User: The target is alginate lyase: MNFIVIVRNSEECEMALEMRESCERCAVSLTADGPASICSFECTFCPDCTAAMASACPNCGGELVVRPRRKVA

The starting antibody Fv, with heavy (HC) and light (LC) chains each numbered sequentially, is: VH: QVQLVQSGAEVKKPGASVKVSCKASGYTFTSYLMHWVRQAPGQGLEWMGYINPKHDITKYNEKFKGKATMTSDTSASTAYMELSSLRSDDTAVYYCAREAPIQPHIMDYWGQGTTVTVSS VL: DIVMTQSPSTLSASVGDRVTITCKASQSIMKRLAWYQQKPGKAPKLLISDASNLESGVPSRFSGSGSGTEFTLTISSLQPDDFATYFCQQAKRLPLTFGQGTKLEIK

This is the structural model for those sequences.
């Protein structure tokens, strides 16, 4: 039963980044408007851990890129 | 050269506490997580938790919350693990282990182990 | 918790044999698996990180493969120094968990 369902007029993005609140490697807290890096599967790491891992995701092997900061409403 | 040297063997009675030390040398202590792993006699390995010395953050295996307390002294490059309210089934070898620099949660250097024996 | 199951629990082999130890995870861990060697009275020694990356100083007769839920450690030509207990460990999700170990004995 799992599939992508278009459930709205497509003026807004259907899926949003999951703004995870802690580094997967070292557990430091991360805020939605603060610095973090993500891979294509949205594994999330703080800047220090990203540097220590040479910007490579330990789970998928892909790149870690800077996560867009979410504006606070 | 990276080296982790643990405190010596301990024999304790039930109800007592023990604090195991793990002194690190040959690397920047605050740049790496320190894990604790136990091994009961004739048994496998069991992860207890880690401490992040830079930020003084700990993560515990739920099984050991309330039993183990992990701390560090960054000025002495030393990690500690205290076990409270000891029981006979806490008898084990306790290892400290450094997290690898690039592979998170994989342990590249291990202390020699500290044998804790709890007997009445 | 991710359960790691090793097989066999005990393996008897002779010097020169090719041996394979299997580790299965209860859910996908991608490639986040380590292999450790432990000799009696000694701490574990890291052999392989991330399923297939041989650690510096580890003899090339050791190799690892796999991803997802099934992984193997292979020793291509067993040497006397290789008789030990081997553990796999998943590094994908806390709590970190180890397989129960495989004791490799001299036949």
């Amino acid at each position: 039963m799992n599939f992508i369902v278009i459930v709205r007029n497509s003026e807004e993005c259907e899926m949003a980044l999951e703004m995870r609140e802690s580094c997967e490697r070292c557990a430091v807290s991360l805020t939605a408007d603060g610095p973090a890096s993500i891979c294509s599967f949205e594994c999330t790491f703080c800047p220090d851990c990203t540097a220590a891992m040479a910007s490579a995701c330990p789970n998928c092997g892909g790149e870690l890129v800077v996560r867009p900061r979410r504006k606070v409403a | 050269q990276v080296q982790l040297v643990q405190s010596g063997a301990e024999v304790k009675k039930p109800g007592a506490s023990v604090k195991v030390s793990c002194k690190a040398s040959g690397y920047t202590f605050t740049s790496y997580l320190m894990h604790w792993v136990r091994q009961a006699p004739g048994q496998g390995l069991e992860w207890m938790g880690y401490i992040n010395p830079k930020h003084d953050i700990t993560k515990y295996n739920e099984k050991f919350k309330g039993k183990a307390t992990m701390t560090s002294d960054t000025s002495a490059s030393t990690a500690y693990m205290e076990l409270s309210s000891l029981r006979s089934d806490d008898t084990a070898v306790y290892y400290c282990a450094r997290e690898a620099p690039i592979q998170p949660h994989i342990m590249d250097y291990w202390g020699q182990g500290t044998t804790v024996t709890v007997s009445s | 918790d991710i359960v790691m199951t090793q097989s066999p629990s005990t393996l008897s082999a002779s010097v020169g044999d090719r041996v394979t130890i299997t580790c299965k995870a209860s859910q996908s861990i991608m490639k986040r698996l380590a292999w450790y060697q432990q000799k009696p009275g000694k701490a574990p020694k890291l052999l392989i990180s991330d399923a297939s990356n041989l650690e510096s100083g580890v003899p090339s007769r050791f190799s690892g493969s796999g991803s997802g839920t099934e992984f193997t450690l292979t020793i291509s030509s067993l040497q006397p120094d290789d008789f030990a207990t081997y553990f796999c460990q998943q590094a994908k999700r806390l709590p970190l968990t180890f397989g129960q170990g495989t004791k490799l004995e001299i036949k």

Reply: All structures and outcomes here are computed predictions, not laboratory measurements.

User: What happens with P to G at HC position 101 and R to E at LC position 32?

Reply: This candidate ranks worse, so the starting design remains the current lead. HC P101 in CDR-H3 only grazes target R25 and A52, while LC R32 in CDR-L1 lies against target P58 and N59 and hydrogen-bonds to the P58 backbone. Glutamate cannot donate that bond, and glycine may loosen its loop, but the candidate has no reliable pose to confirm either idea.

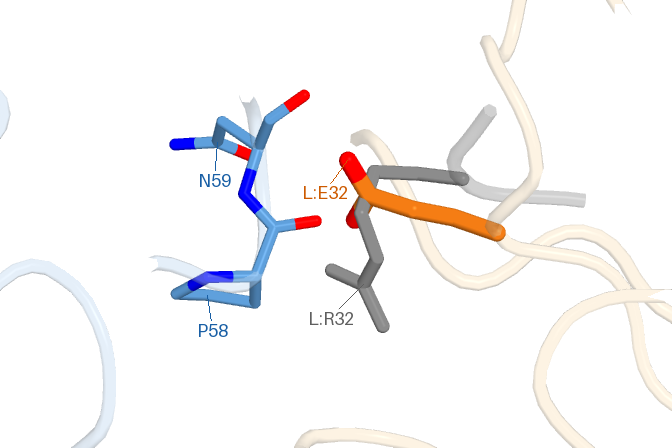
R to E at LC position 32 near target P58 and N59, with the old side chain gray, the new one orange and target residues blue. In every panel, a dashed line is a polar contact in that particular model; the text goes by what most predictions agree on, which may be fewer bonds.

User: How about K to F at LC position 92 and L to V at LC position 96, both in CDR-L3?

Reply: Predicted binding is stronger, and both mutations carry forward. LC F92 rests on target N59 as the lysine did, perhaps offering a broader surface, while position 96 makes no lasting contact either way. Elsewhere, HC Y50 reaches target A27 and LC R32 gains a hydrogen bond to target N59, although target R25 loses its salt bridge with HC E99 and its packing with HC H105.

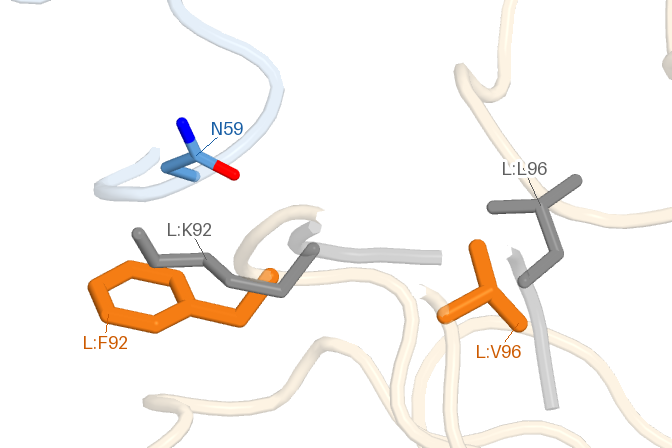
K to F at LC position 92 and L to V at LC position 96, with target N59.

User: And I to V at HC position 57 with F to W at LC position 92?

Reply: The pair is expected to hurt badly and is dropped. In the current lead, HC I57 in CDR-H2 covers target A27 and V28, and LC F92 meets target N59. Valine may cover less, or tryptophan may crowd the site, though the candidate cannot be placed with confidence.

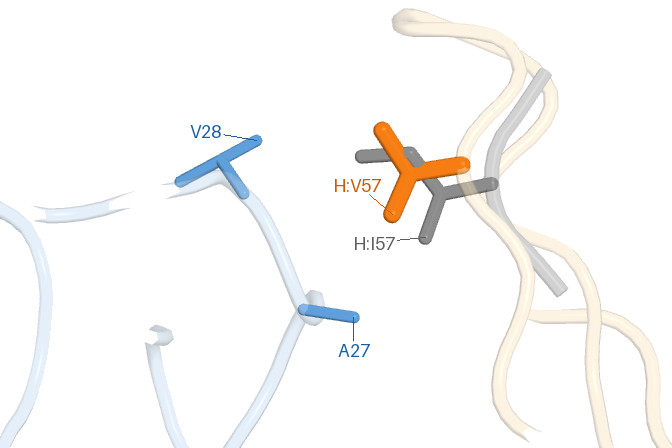
I to V at HC position 57, beside target A27 and V28.

User: What about N to I at HC position 52 and R to K at LC position 93?

Reply: It ranks far worse, and the current lead stands. HC N52 in CDR-H2 hydrogen-bonds to the backbone of target C26, which an isoleucine side chain cannot do. LC R93 in CDR-L3 only brushes target E24 and N59. The missing bond is a plausible cause, but no dependable pose emerges.

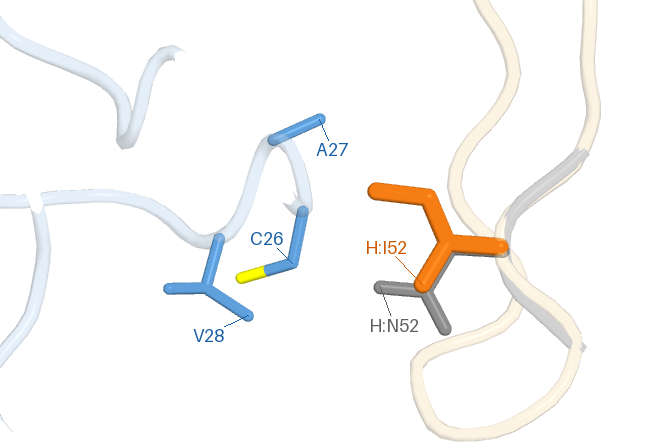
N to I at HC position 52, overlaid on the earlier design's pose, with target C26, A27 and V28.

User: What do M to Y at LC position 30 and R to S at LC position 32 do?

Reply: Predicted binding is much weaker, so neither is kept. In CDR-L1, LC M30 sits against target F41, N59 and C60, and LC R32 hydrogen-bonds to target N59 and the P58 backbone. Serine is probably too short to replace those bonds, although the new contacts are uncertain.

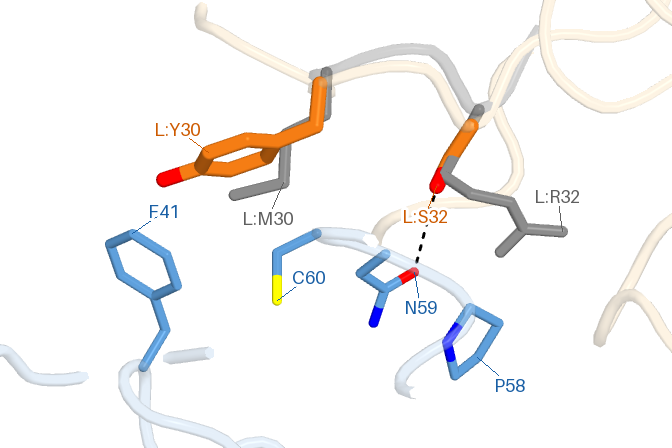
M to Y at LC position 30 and R to S at LC position 32, with target F41, P58, N59 and C60.

User: How does H to Y at HC position 55 fare with M to F at LC position 30?

Reply: This candidate is predicted to bind more tightly and becomes the current lead. HC Y55 in CDR-H2 keeps the contact with target V28 and adds a hydrogen bond to D48, in a target helix. LC F30 retains methionine's partners, target F41, N59 and C60, where a nonpolar ring seems well suited. Either mutation could supply the gain.

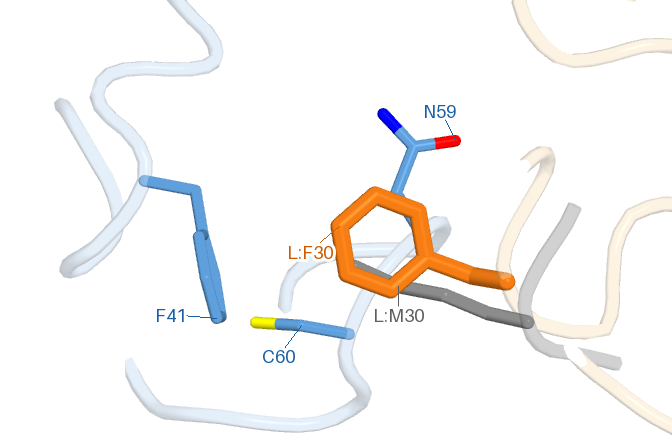
M to F at LC position 30, beside target F41, N59 and C60.

User: And S to F at HC position 31 with I to A at HC position 57?

Reply: Together they rank far worse and are set aside. HC position 31, in CDR-H1, has no stable target contact before or after. HC A57 still touches target A27 but no longer reaches V28. HC N52 gains packing on target C26, while HC P104 loses it with target M53 and LC R32 with target P58. Thinner packing may explain the drop, but neither mutation can be singled out.

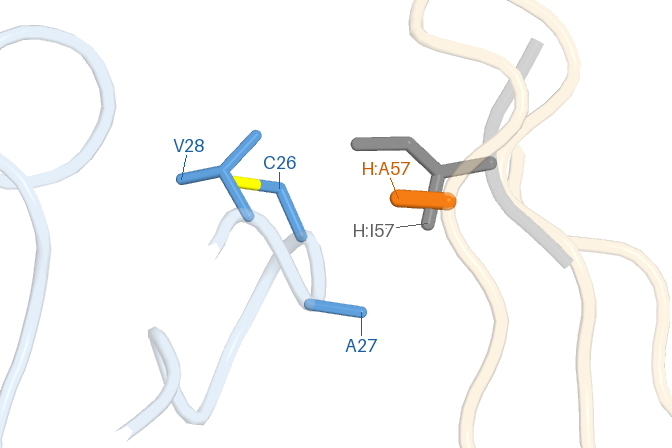
I to A at HC position 57, with target C26, A27 and V28.

User: What comes of L to N at LC position 94 and P to T at LC position 95?

Reply: They are expected to help, and both join the current lead. LC N94 settles against target E24, whereas leucine had no steady partner; position 95 has none in either form. Neighboring LC R93 gains packing on target C43 and a hydrogen bond from its own backbone to target N59. A polar amide plausibly suits the acidic E24, and removing proline may let CDR-L3 adjust.

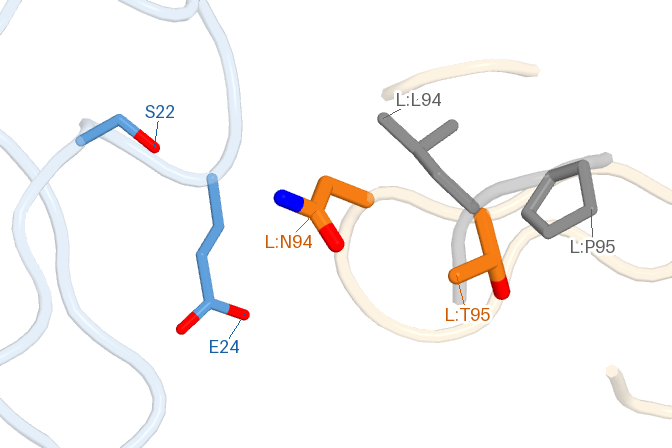
L to N at LC position 94 and P to T at LC position 95 near target S22 and E24, with the old binder overlaid on the new pose.

User: How about Y to R at HC position 50 and R to Q at LC position 93?

Reply: The candidate is predicted to bind far more weakly and is discarded. Despite lying near the positive target R20, LC R93 forms a salt bridge with target E24, hydrogen-bonds to N59 and the E42 backbone, and leans on C43. Neutral glutamine merely skims E24. In CDR-H2, HC R50 trades tyrosine's packing on target A27 for glancing contacts, and HC Y55 loses target V28. Both chains probably contribute to the decline.

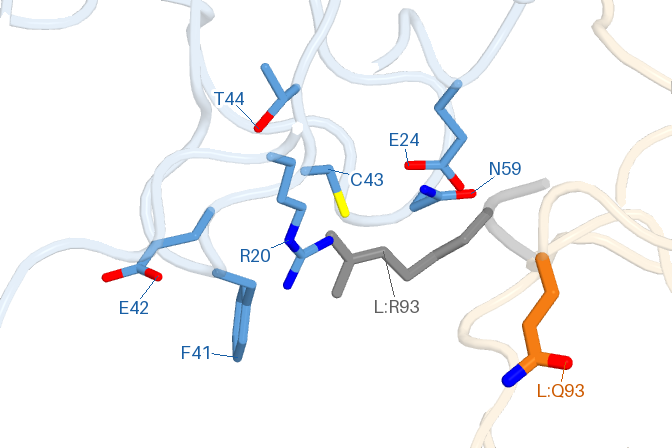
R to Q at LC position 93, with target R20, E24, E42, C43 and N59.

User: What about I to P at HC position 102 and F to L at LC position 30?

Reply: Predicted binding is weaker, leaving the current lead unchanged. HC position 102 stays at the fringe near target A52. LC L30 holds target N59 and C60 but loses F41, and the HC P101 backbone loses a hydrogen bond to target R25. New contacts from HC L33 and Y50 around target R25 and C26 apparently do not compensate.

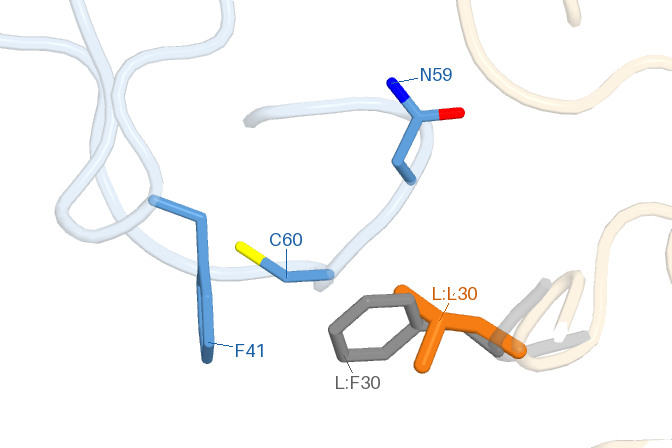
F to L at LC position 30, beside target F41, N59 and C60.

User: And L to F at HC position 33 with N to Y at LC position 94?

Reply: This ranks worse and is not retained. HC F33 in CDR-H1 adds target R25 to leucine's contact with C26, and LC Y94 still meets target E24. Among other shifts, the HC E99 salt bridge returns, but HC Y50 leaves target A27, and HC P101 and H105 lose hydrogen bonds to target R25 and E24, respectively. The larger rings may displace their neighbors.

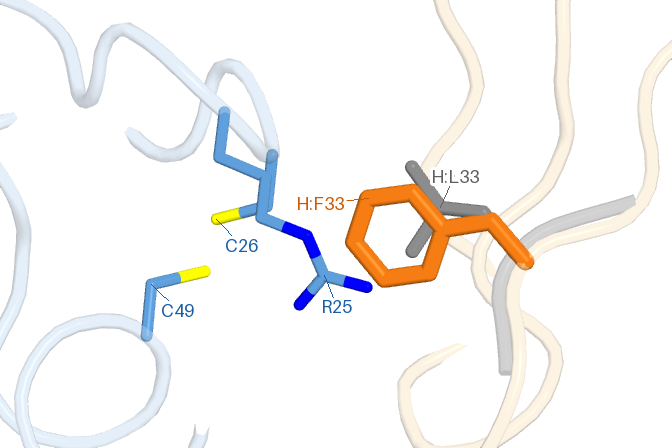
L to F at HC position 33 near target R25, C26 and C49, with the old binder overlaid on the new pose.

User: What happens with F to T at LC position 30 and R to S at LC position 32?

Reply: These are expected to hurt greatly, so the current lead holds. LC F30 spans target F41, N59 and C60, with LC R32 also against N59. Small polar replacements would probably leave this patch uncovered, though there is no trustworthy pose to inspect.

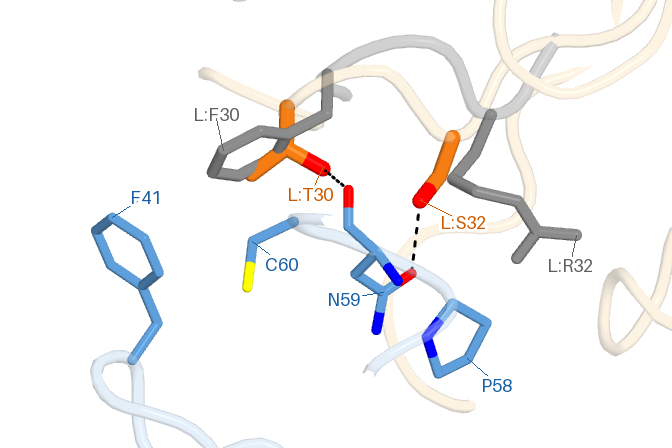
F to T at LC position 30 and R to S at LC position 32, with target F41, P58, N59 and C60.

User: How do H to Y at HC position 105 and R to M at LC position 32 fare?

Reply: They rank far worse, and neither carries forward. HC H105 in CDR-H3 hydrogen-bonds to the target E24 backbone and lies along R25, while LC R32 contacts target N59. Tyrosine may be too long for that bond, and methionine lacks arginine's polar tip. The candidate's placement is too uncertain to tell.

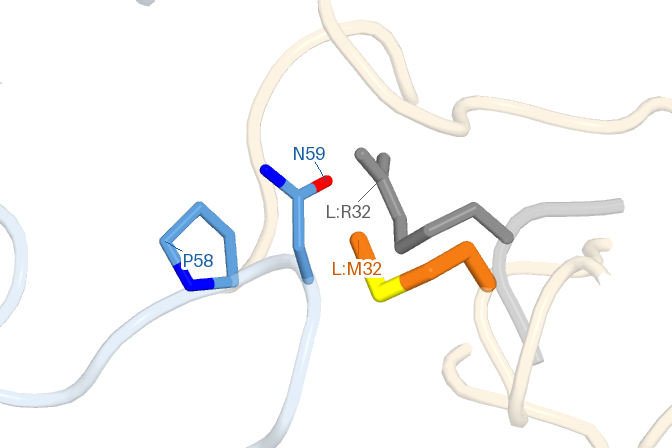
R to M at LC position 32, beside target P58 and N59.

User: What about L to N at HC position 33 and I to A at HC position 57?

Reply: Predicted binding is stronger, making this the current lead. HC N33 exchanges leucine's packing on target C26 for a hydrogen bond to the R25 backbone. HC A57 again keeps target A27 and loses V28. HC Y50, N52 and Y55 close around target C26, although N52 gives up its hydrogen bond there. Since the same alanine appeared in a far worse candidate, its partner mutation or the surrounding sequence likely matters.

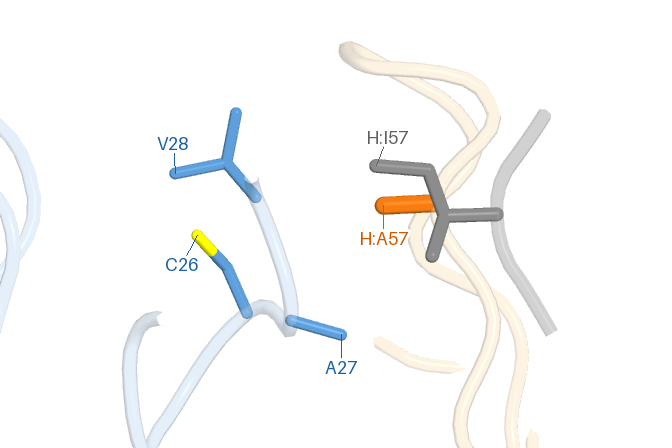
I to A at HC position 57, near target C26, A27 and V28.

User: And T to V at HC position 58 with P to W at HC position 104?

Reply: This candidate is predicted to bind much more weakly and is dropped. HC position 58 in CDR-H2 only grazes target A27 either way. HC W104 in CDR-H3 keeps proline's contacts with target R25 and P58 and adds F45. HC Y50 gains packing on target R25, HC H105 swaps its packing there for a hydrogen bond to the backbone, and LC R32 loses its bond to target N59. These mixed changes do not explain so large a drop.

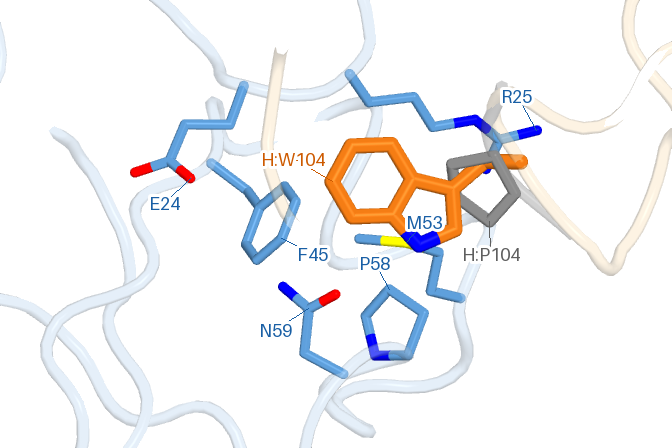
P to W at HC position 104, with target R25, F45, P58 and N59.

User: Which design ranks best overall?

Reply: It combines HC N33, Y55 and A57 with LC F30, F92, N94, T95 and V96, and ranks far better than the start, with a confidently predicted interface.

Its sequence is: VH: QVQLVQSGAEVKKPGASVKVSCKASGYTFTSYNMHWVRQAPGQGLEWMGYINPKYDATKYNEKFKGKATMTSDTSASTAYMELSSLRSDDTAVYYCAREAPIQPHIMDYWGQGTTVTVSS VL: DIVMTQSPSTLSASVGDRVTITCKASQSIFKRLAWYQQKPGKAPKLLISDASNLESGVPSRFSGSGSGTEFTLTISSLQPDDFATYFCQQAFRNTVTFGQGTKLEIK

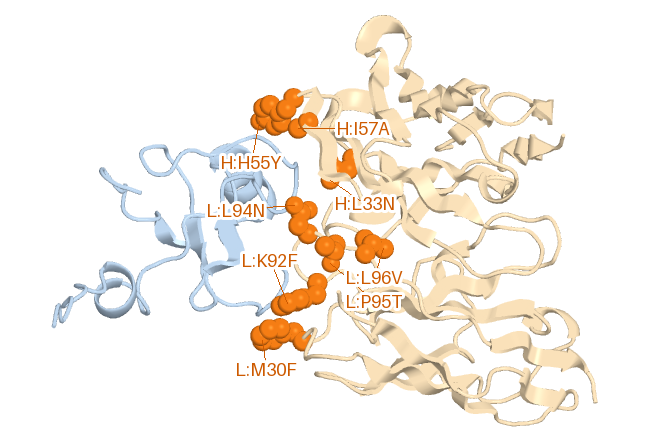
The whole final complex, with the target pale blue, the binder pale orange and side chains that differ from the start as orange spheres.

User: What does this target want from a binder?

Reply: Along the target's E24 to V28 loop, the predictions favor side chains that hydrogen-bond to its backbone, as HC N33, Y50 and H105 do, with close packing from HC N52, Y55, A57 and P104. Target D48 suits a positive charge and a hydroxyl, supplied by HC K54 and Y55.

Around target N59, they favor phenylalanines at LC positions 30 and 92, the former also reaching target F41, and a long hydrogen-bond donor in LC R32. Target E24 suits positive LC R93 beside small, polar LC N94.

They disfavor replacing LC R32 or R93, placing leucine or threonine at LC position 30, and putting larger rings at HC positions 33, 104 and 105. Because the mutations come in pairs, each single-position preference remains an inference.